Recognition of a DUF4240 protein by a helical minibinder

A tyrosine, set among aliphatic and acidic side chains, marks a largely helical site on the target, a DUF4240 domain-containing protein from Pasteurellaceae. All structures here were predicted, and every judgment of binding was computed from them rather than measured.

Target sequence: MWSIYKEDHSDLNFAIGCLYCDAINMDEFKSWIEMVVLNLKSEDIPMYIYDLLDFDGELYHISKLIGFDIINDLSESEEYSIYGIAYLRNNPIYECPIGKDKAIMVLDSNREVLERFKRFFPFVDIKFPR

Starting binder, 67 residues: SELEEEIAEAEEAIEEFRERHGRANEVLQRVAERYLDGALSGPSEEDRRRGLEIFQALFERLVELNQ

Predicted starting complex, target first:
Amino acid sequence: MWSIYKEDHSDLNFAIGCLYCDAINMDEFKSWIEMVVLNLKSEDIPMYIYDLLDFDGELYHISKLIGFDIINDLSESEEYSIYGIAYLRNNPIYECPIGKDKAIMVLDSNREVLERFKRFFPFVDIKFPR
Amino acid sequence: SELEEEIAEAEEAIEEFRERHGRANEVLQRVAERYLDGALSGPSEEDRRRGLEIFQALFERLVELNQ
């Protein structure tokens, strides 16, 4: 079950947060959307989910496709943890408020964020360094 | 007249419904066709199988939309 609805969309916000923090790319985001389509009954899937599969524009346009305001329920430490994941993946990061060592240290303190990330993106290979 | 205004509002309502329904169909058909193309030409059996599975889910939604 995924929280992807106007009244309850914390999972959508997490996936978008991963995209904005460069922990995943657009193809990987769409792979998560594919999982949503496969995991839910068609009647339980909001139409915007299919619009996201069709989307080929700039990242800042995504909010218009969704059709409701997204409430960011991620804390600062959770966002820093997501940047830590981006660093572990060696992704190019557009703008990050903290350096690599701190981001990874914050992630280590918030291992539940890594567990959540792996649940959303099981097709991504990621290992926490020793 | 009052009746003429009510008829105009009804005409607008059904046209708006048709447009929304048509846009949903267009998106679903376009996306489903793309995944079917992937099922036909994907580089591995795994990729082709996944494309087919997603196509089938999208097609199911498309059928439901047009019931």

The binder initially presented its second and third helices to the site. Its Val27, Leu28, Leu58 and Arg61 surrounded target Tyr50, while other arginines formed salt bridges with target Glu34 and Asp54. All mutations below were in the binder.

Mutant 1. Ile54→Leu altered a third-helix residue resting against target Glu34 and Leu38. The predicted effect on binding was stabilizing, and the mutation was kept. Leucine retained both partners, while binder Leu65 replaced Ala24 against target Met47. Moving the side-chain branch away from the backbone may have eased helix packing.

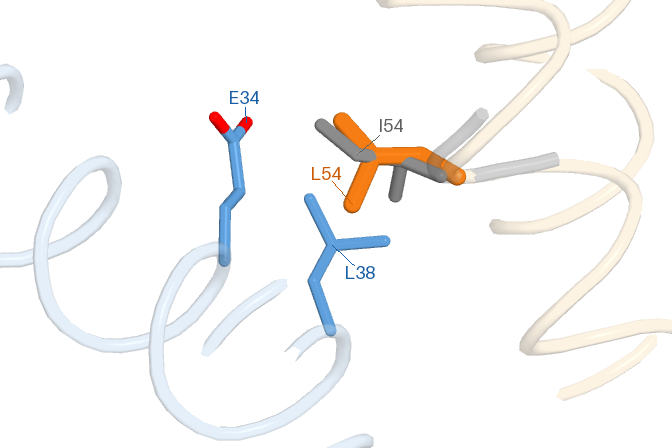
Ile54→Leu beside target Glu34 and Leu38, with the old side chain gray, the new one orange and target residues blue. The close-ups each come from a single predicted structure, whose polar contacts are dashed; the text counts only contacts that most of the models share.

Mutant 2. Glu53→Tyr/Leu54→His/Ala57→Leu/Glu60→Thr replaced that leucine and three residues that only grazed the target. One would expect this mutant to bind far more weakly than the best design so far. The binder shifted, and His54 hydrogen-bonded to target Glu34 but left Leu38 to binder Leu57. A polar residue at 54 was a plausible, though unisolated, cause.

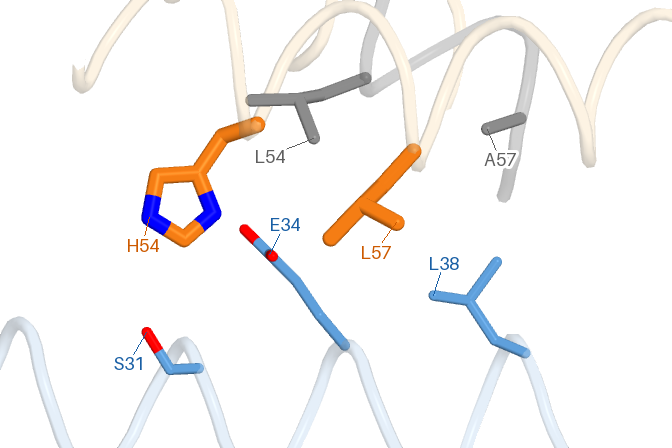
Leu54→His and Ala57→Leu near target Ser31, Glu34 and Leu38, with the old binder superimposed on the new pose.

Mutant 3. Leu28→Trp/Leu58→Phe/Glu60→Ser/Arg61→Val changed three residues touching target Tyr50 and a glutamate near target Ser42. Predicted engagement waned sharply. The binder could not be placed reliably; larger rings may have crowded the tyrosine, or the arginine's reach may have been missed.

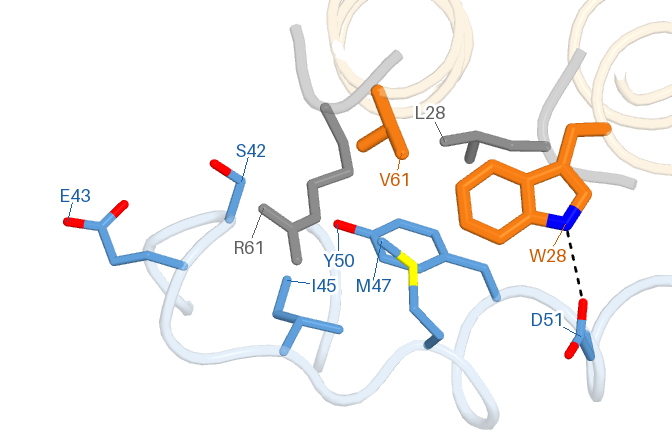
Arg61→Val and Leu28→Trp near target Ser42, Met47 and Tyr50.

Mutant 4. Glu53→Asp shortened a side chain that skimmed target Leu38. With it in place, the binder was predicted to match the best design so far, and it was not adopted. Aspartate remained equally peripheral.

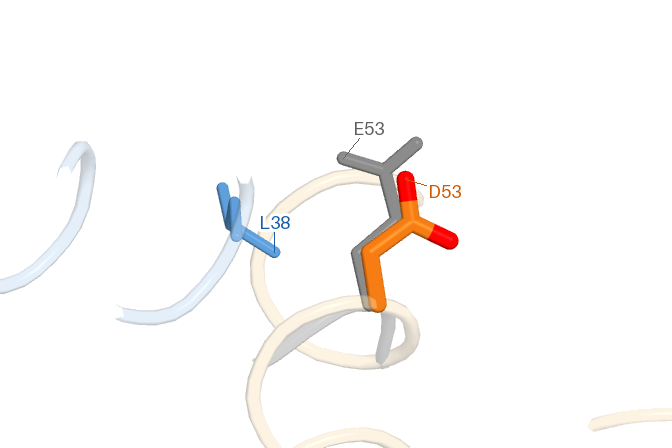
Glu53→Asp beside target Leu38.

Mutant 5. Arg23→Asp/Arg50→Tyr changed a loop residue with no lasting target contact and a third-helix arginine paired with target Glu34. The computed verdict was stabilizing, and both were carried forward. The binder's new Tyr50 hydrogen-bonded to Glu34 and lay against it and target Leu38, while binder Leu54 gained target Val37. Broader packing could explain the gain, although neither mutation was made alone.

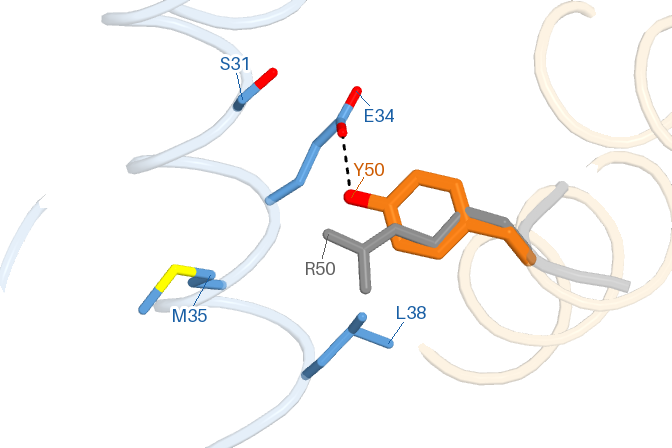
Arg50→Tyr near target Glu34 and Leu38.

Mutant 6. Leu28→Ile/Gly51→Ala altered a second-helix contact with target Tyr50 and a glycine outside the interface. Binding would be expected to stay about as tight, and the pair was set aside. Ile28 still met the tyrosine, and binder Val27 regained contact with it, to no evident advantage.

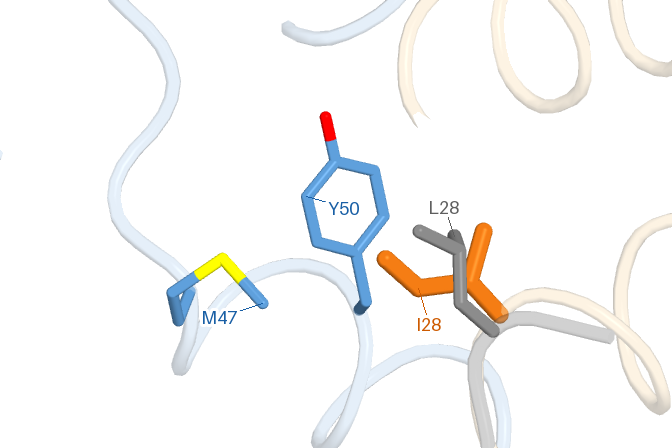
Leu28→Ile beside target Met47 and Tyr50.

Mutant 7. Leu28→Ile/Glu33→Leu/Ser44→Thr/Glu53→Ala combined the same mutation beside target Tyr50 with three at positions making little or no contact. Modelled engagement intensified, and all four were kept. Binder Val27 again reached the tyrosine, Glu60 settled against target Ser42, and Arg61 hydrogen-bonded to that serine's backbone. The mutated residues gained no partners themselves, so the benefit may have been indirect.

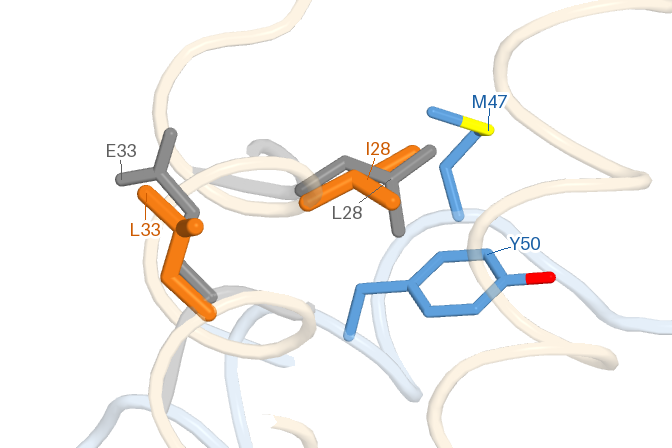
Leu28→Ile and Glu33→Leu, shown with target Met47 and Tyr50.

Mutant 8. Ser41→Asn/Tyr50→Arg changed a noncontacting serine and the binder tyrosine covering target Glu34 and Leu38. In the prediction, this binder appeared to match the best design so far, which was retained. The salt bridge to Glu34 returned, and binder Leu54 lost target Val37. Arginine thus seemed a workable alternative, which cautioned against crediting tyrosine alone for mutant 5.

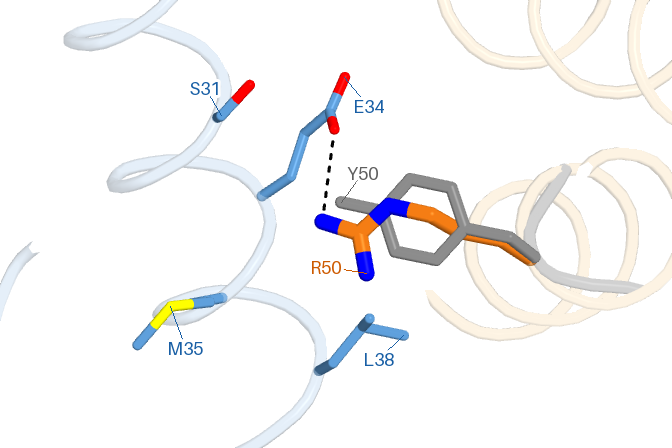
Tyr50→Arg near target Glu34 and Leu38.

Mutant 9. Val27→Gly/Leu58→Gln replaced two residues flanking target Tyr50, the valine also touching target Asp54. The pair was predicted to be strongly destabilizing for binding. No dependable arrangement emerged. Both mutations removed nonpolar surface, and glycine may also have loosened the second helix.

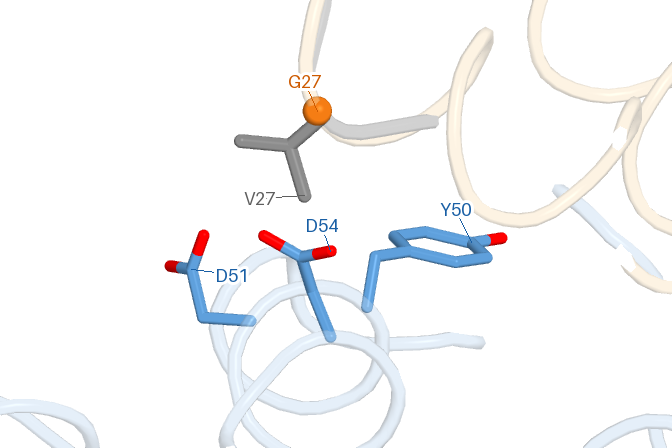
Val27→Gly, superimposed on the earlier pose, near target Tyr50, Asp51 and Asp54.

Mutant 10. Val27→Phe/Leu58→Phe put aromatic rings at those same contacts. One would expect much weaker binding than from the best design so far. Phe27 met target Asp51 and Asp54, and Phe58 reached target Val37, Tyr50 and Leu53. However, binder Ile28, Arg30 and Val31 lost their respective contacts with target Tyr50, Asp54 and Leu53, suggesting that the added bulk displaced the second helix.

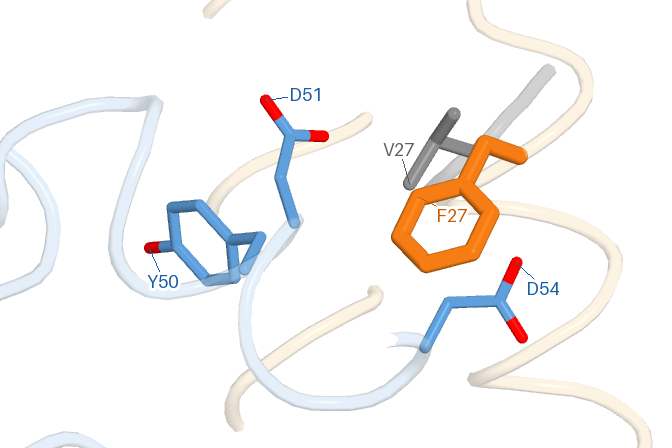
Val27→Phe near target Tyr50, Asp51 and Asp54.

Mutant 11. Glu64→Lys reversed the charge of a residue hydrogen-bonded to target Ser42 and close to target Glu43. Predicted engagement persisted essentially unchanged, and glutamate stayed. Lysine kept the hydrogen bond and paired with Glu43, while binder Arg34 lost its bridge to target Asp54. Ion pairs at an interface's edge often yield little because water competes for them.

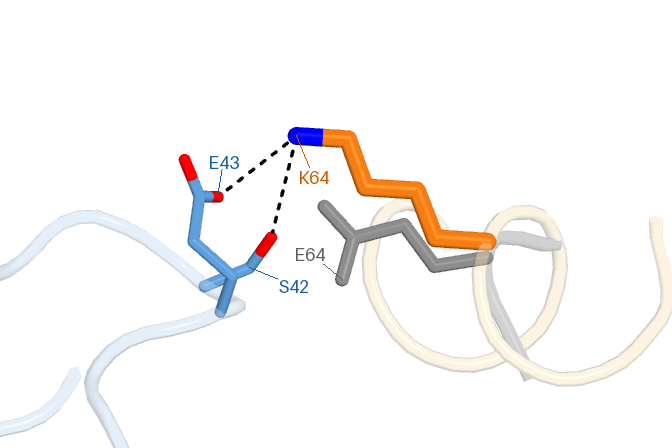
Glu64→Lys beside target Ser42 and Glu43.

Mutant 12. Leu54→Lys changed the residue nestled against target Glu34, Val37 and Leu38. With lysine in place, the binder was predicted to fall far short of the best design so far. No convincing complex was found. Burying a charge against nonpolar side chains probably cost more than nearby Glu34 could repay.

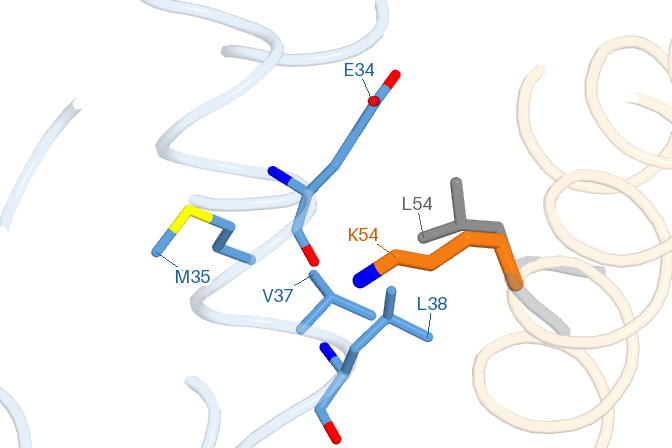
Leu54→Lys, superimposed on the earlier pose, near target Glu34, Val37 and Leu38.

Mutant 13. Ala57→Leu/Glu64→Gln changed an alanine brushing target Val37 and Ser42, and the glutamate bonded to that serine. The computed verdict was neutral, and neither was kept. Leu57 packed against target Val37 and Leu38, but Gln64 gave up its hydrogen bond and binder Arg61 lost one to target Ile45. Gains and losses may have cancelled.

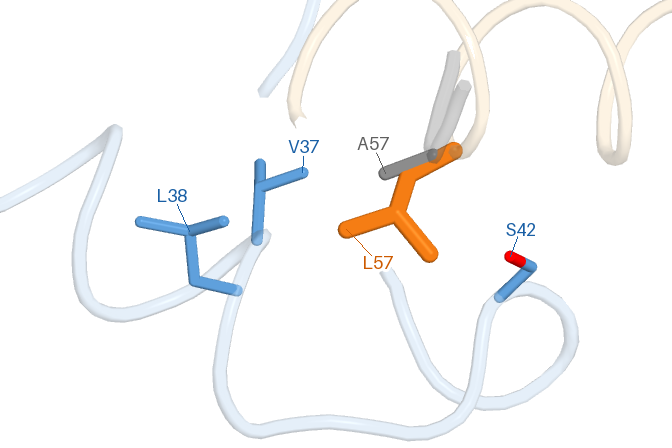
Ala57→Leu near target Val37, Leu38 and Ser42.

Mutant 14. Arg34→Asn replaced a second-helix arginine paired with target Asp54. This mutant would be expected to bind about as tightly as the best design so far, and it was not adopted. Asparagine found no steady partner. The bridge seemed dispensable, perhaps because binder Arg30 also paired with Asp54.

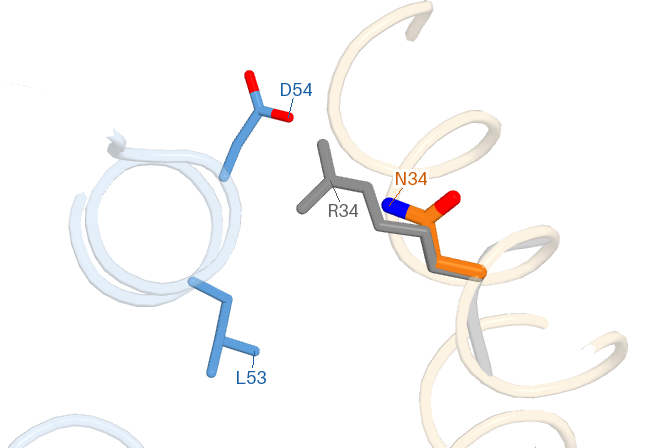
Arg34→Asn beside target Leu53 and Asp54.

Mutant 15. Leu54→Tyr/Arg61→Ile changed the leucine on target Glu34, Val37 and Leu38, and the arginine bonded to the target backbone at Ser42 and Ile45. Modelled engagement waned greatly. Tyr54 missed Val37, and binder Tyr50 lost its packing. Ile61 still touched target Ser42 and Tyr50 but could not supply the hydrogen bonds. Either mutation could have been responsible.

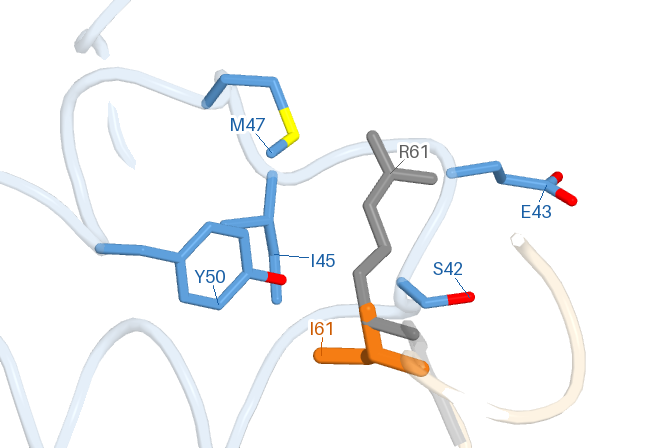
Arg61→Ile near target Ser42, Ile45 and Tyr50.

Mutant 16. Leu58→Arg/Arg61→Gln altered two third-helix neighbors of target Tyr50. With both in place, the binder was predicted to underperform the best design so far by a wide margin. Its placement was uncertain, plausibly because a charge had entered a nonpolar contact while the backbone-binding side chain was shortened.

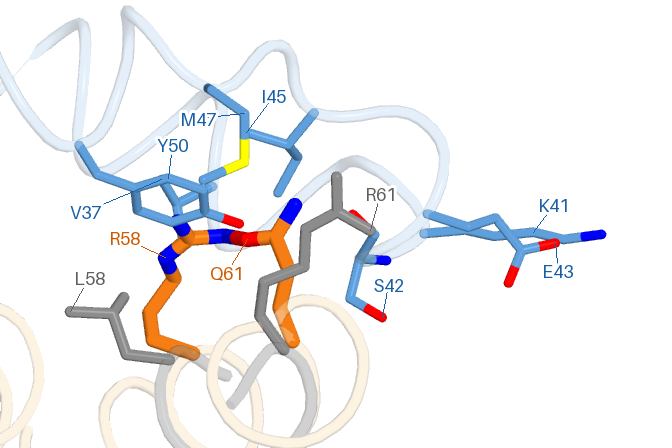
Leu58→Arg and Arg61→Gln, superimposed on the earlier pose, near target Val37, Ser42, Ile45 and Tyr50.

Mutant 17. Tyr35→Leu replaced a second-helix ring that leaned on target Glu34 and hydrogen-bonded to it. The predicted effect on binding was destabilizing. Leucine made no lasting contact, and binder Tyr50 also lost hold of Glu34, suggesting that Tyr35 helped organize this end of the interface.

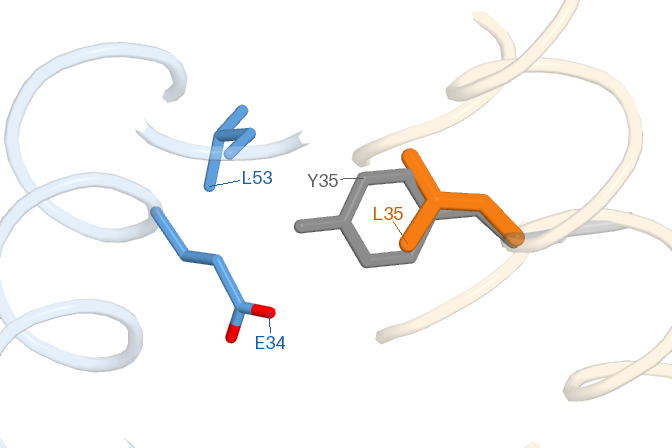
Tyr35→Leu near target Glu34 and Leu53.

Mutant 18. Arg34→Thr/Tyr35→Arg/Ala53→Tyr/Leu54→Met changed residues facing target Asp54, Glu34, Val37 and Leu38. One would expect weaker binding than from the best design so far. Thr34 lost the salt bridge, Arg35 paired with target Glu34, Tyr53 stayed marginal, and Met54 kept leucine's partners. Since binder Arg34 had seemed dispensable, loss of the Tyr35 ring was a likely contributor.

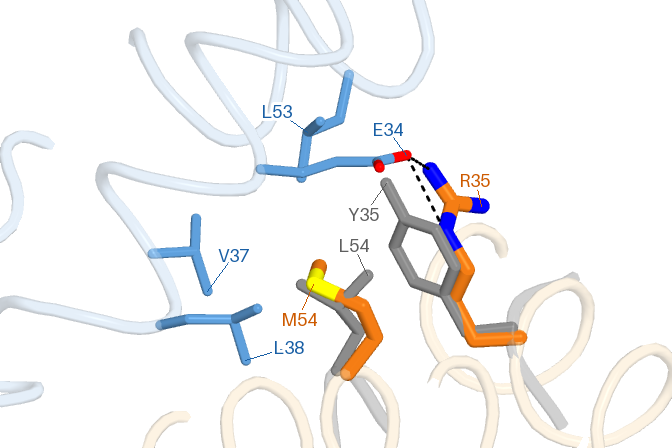
Leu54→Met and Tyr35→Arg near target Glu34, Val37, Leu38 and Leu53.

The best design overall was mutant 7, predicted to bind far better than the starting binder through a confidently modelled interface. It carried Arg23→Asp/Leu28→Ile/Glu33→Leu/Ser44→Thr/Arg50→Tyr/Glu53→Ala/Ile54→Leu.

Final sequence: SELEEEIAEAEEAIEEFRERHGDANEVIQRVALRYLDGALSGPTEEDRRYGLALFQALFERLVELNQ

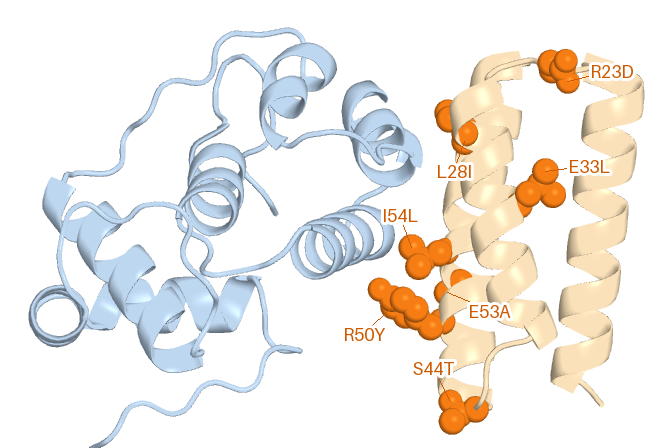
The final complex, with the target pale blue, the binder pale orange and side chains differing from the start as orange spheres.

The predictions favored moderately sized aliphatic residues at binder positions 27, 28 and 58 around target Tyr50, with binder Arg61 reaching the target backbone at Ser42 and Ile45, although these positions were only changed in combinations. Single mutations supported leucine at 54, against target Val37 and Leu38, and tyrosine at 35, against target Glu34. Binder position 50 accepted tyrosine or arginine, and salt bridges from positions 34 and 64 made little difference. The changes to avoid, by these predictions, were lysine at 54, loss of the tyrosine at 35, and combinations that removed Arg61 or put glycine, polar groups or aromatic bulk into the aliphatic core.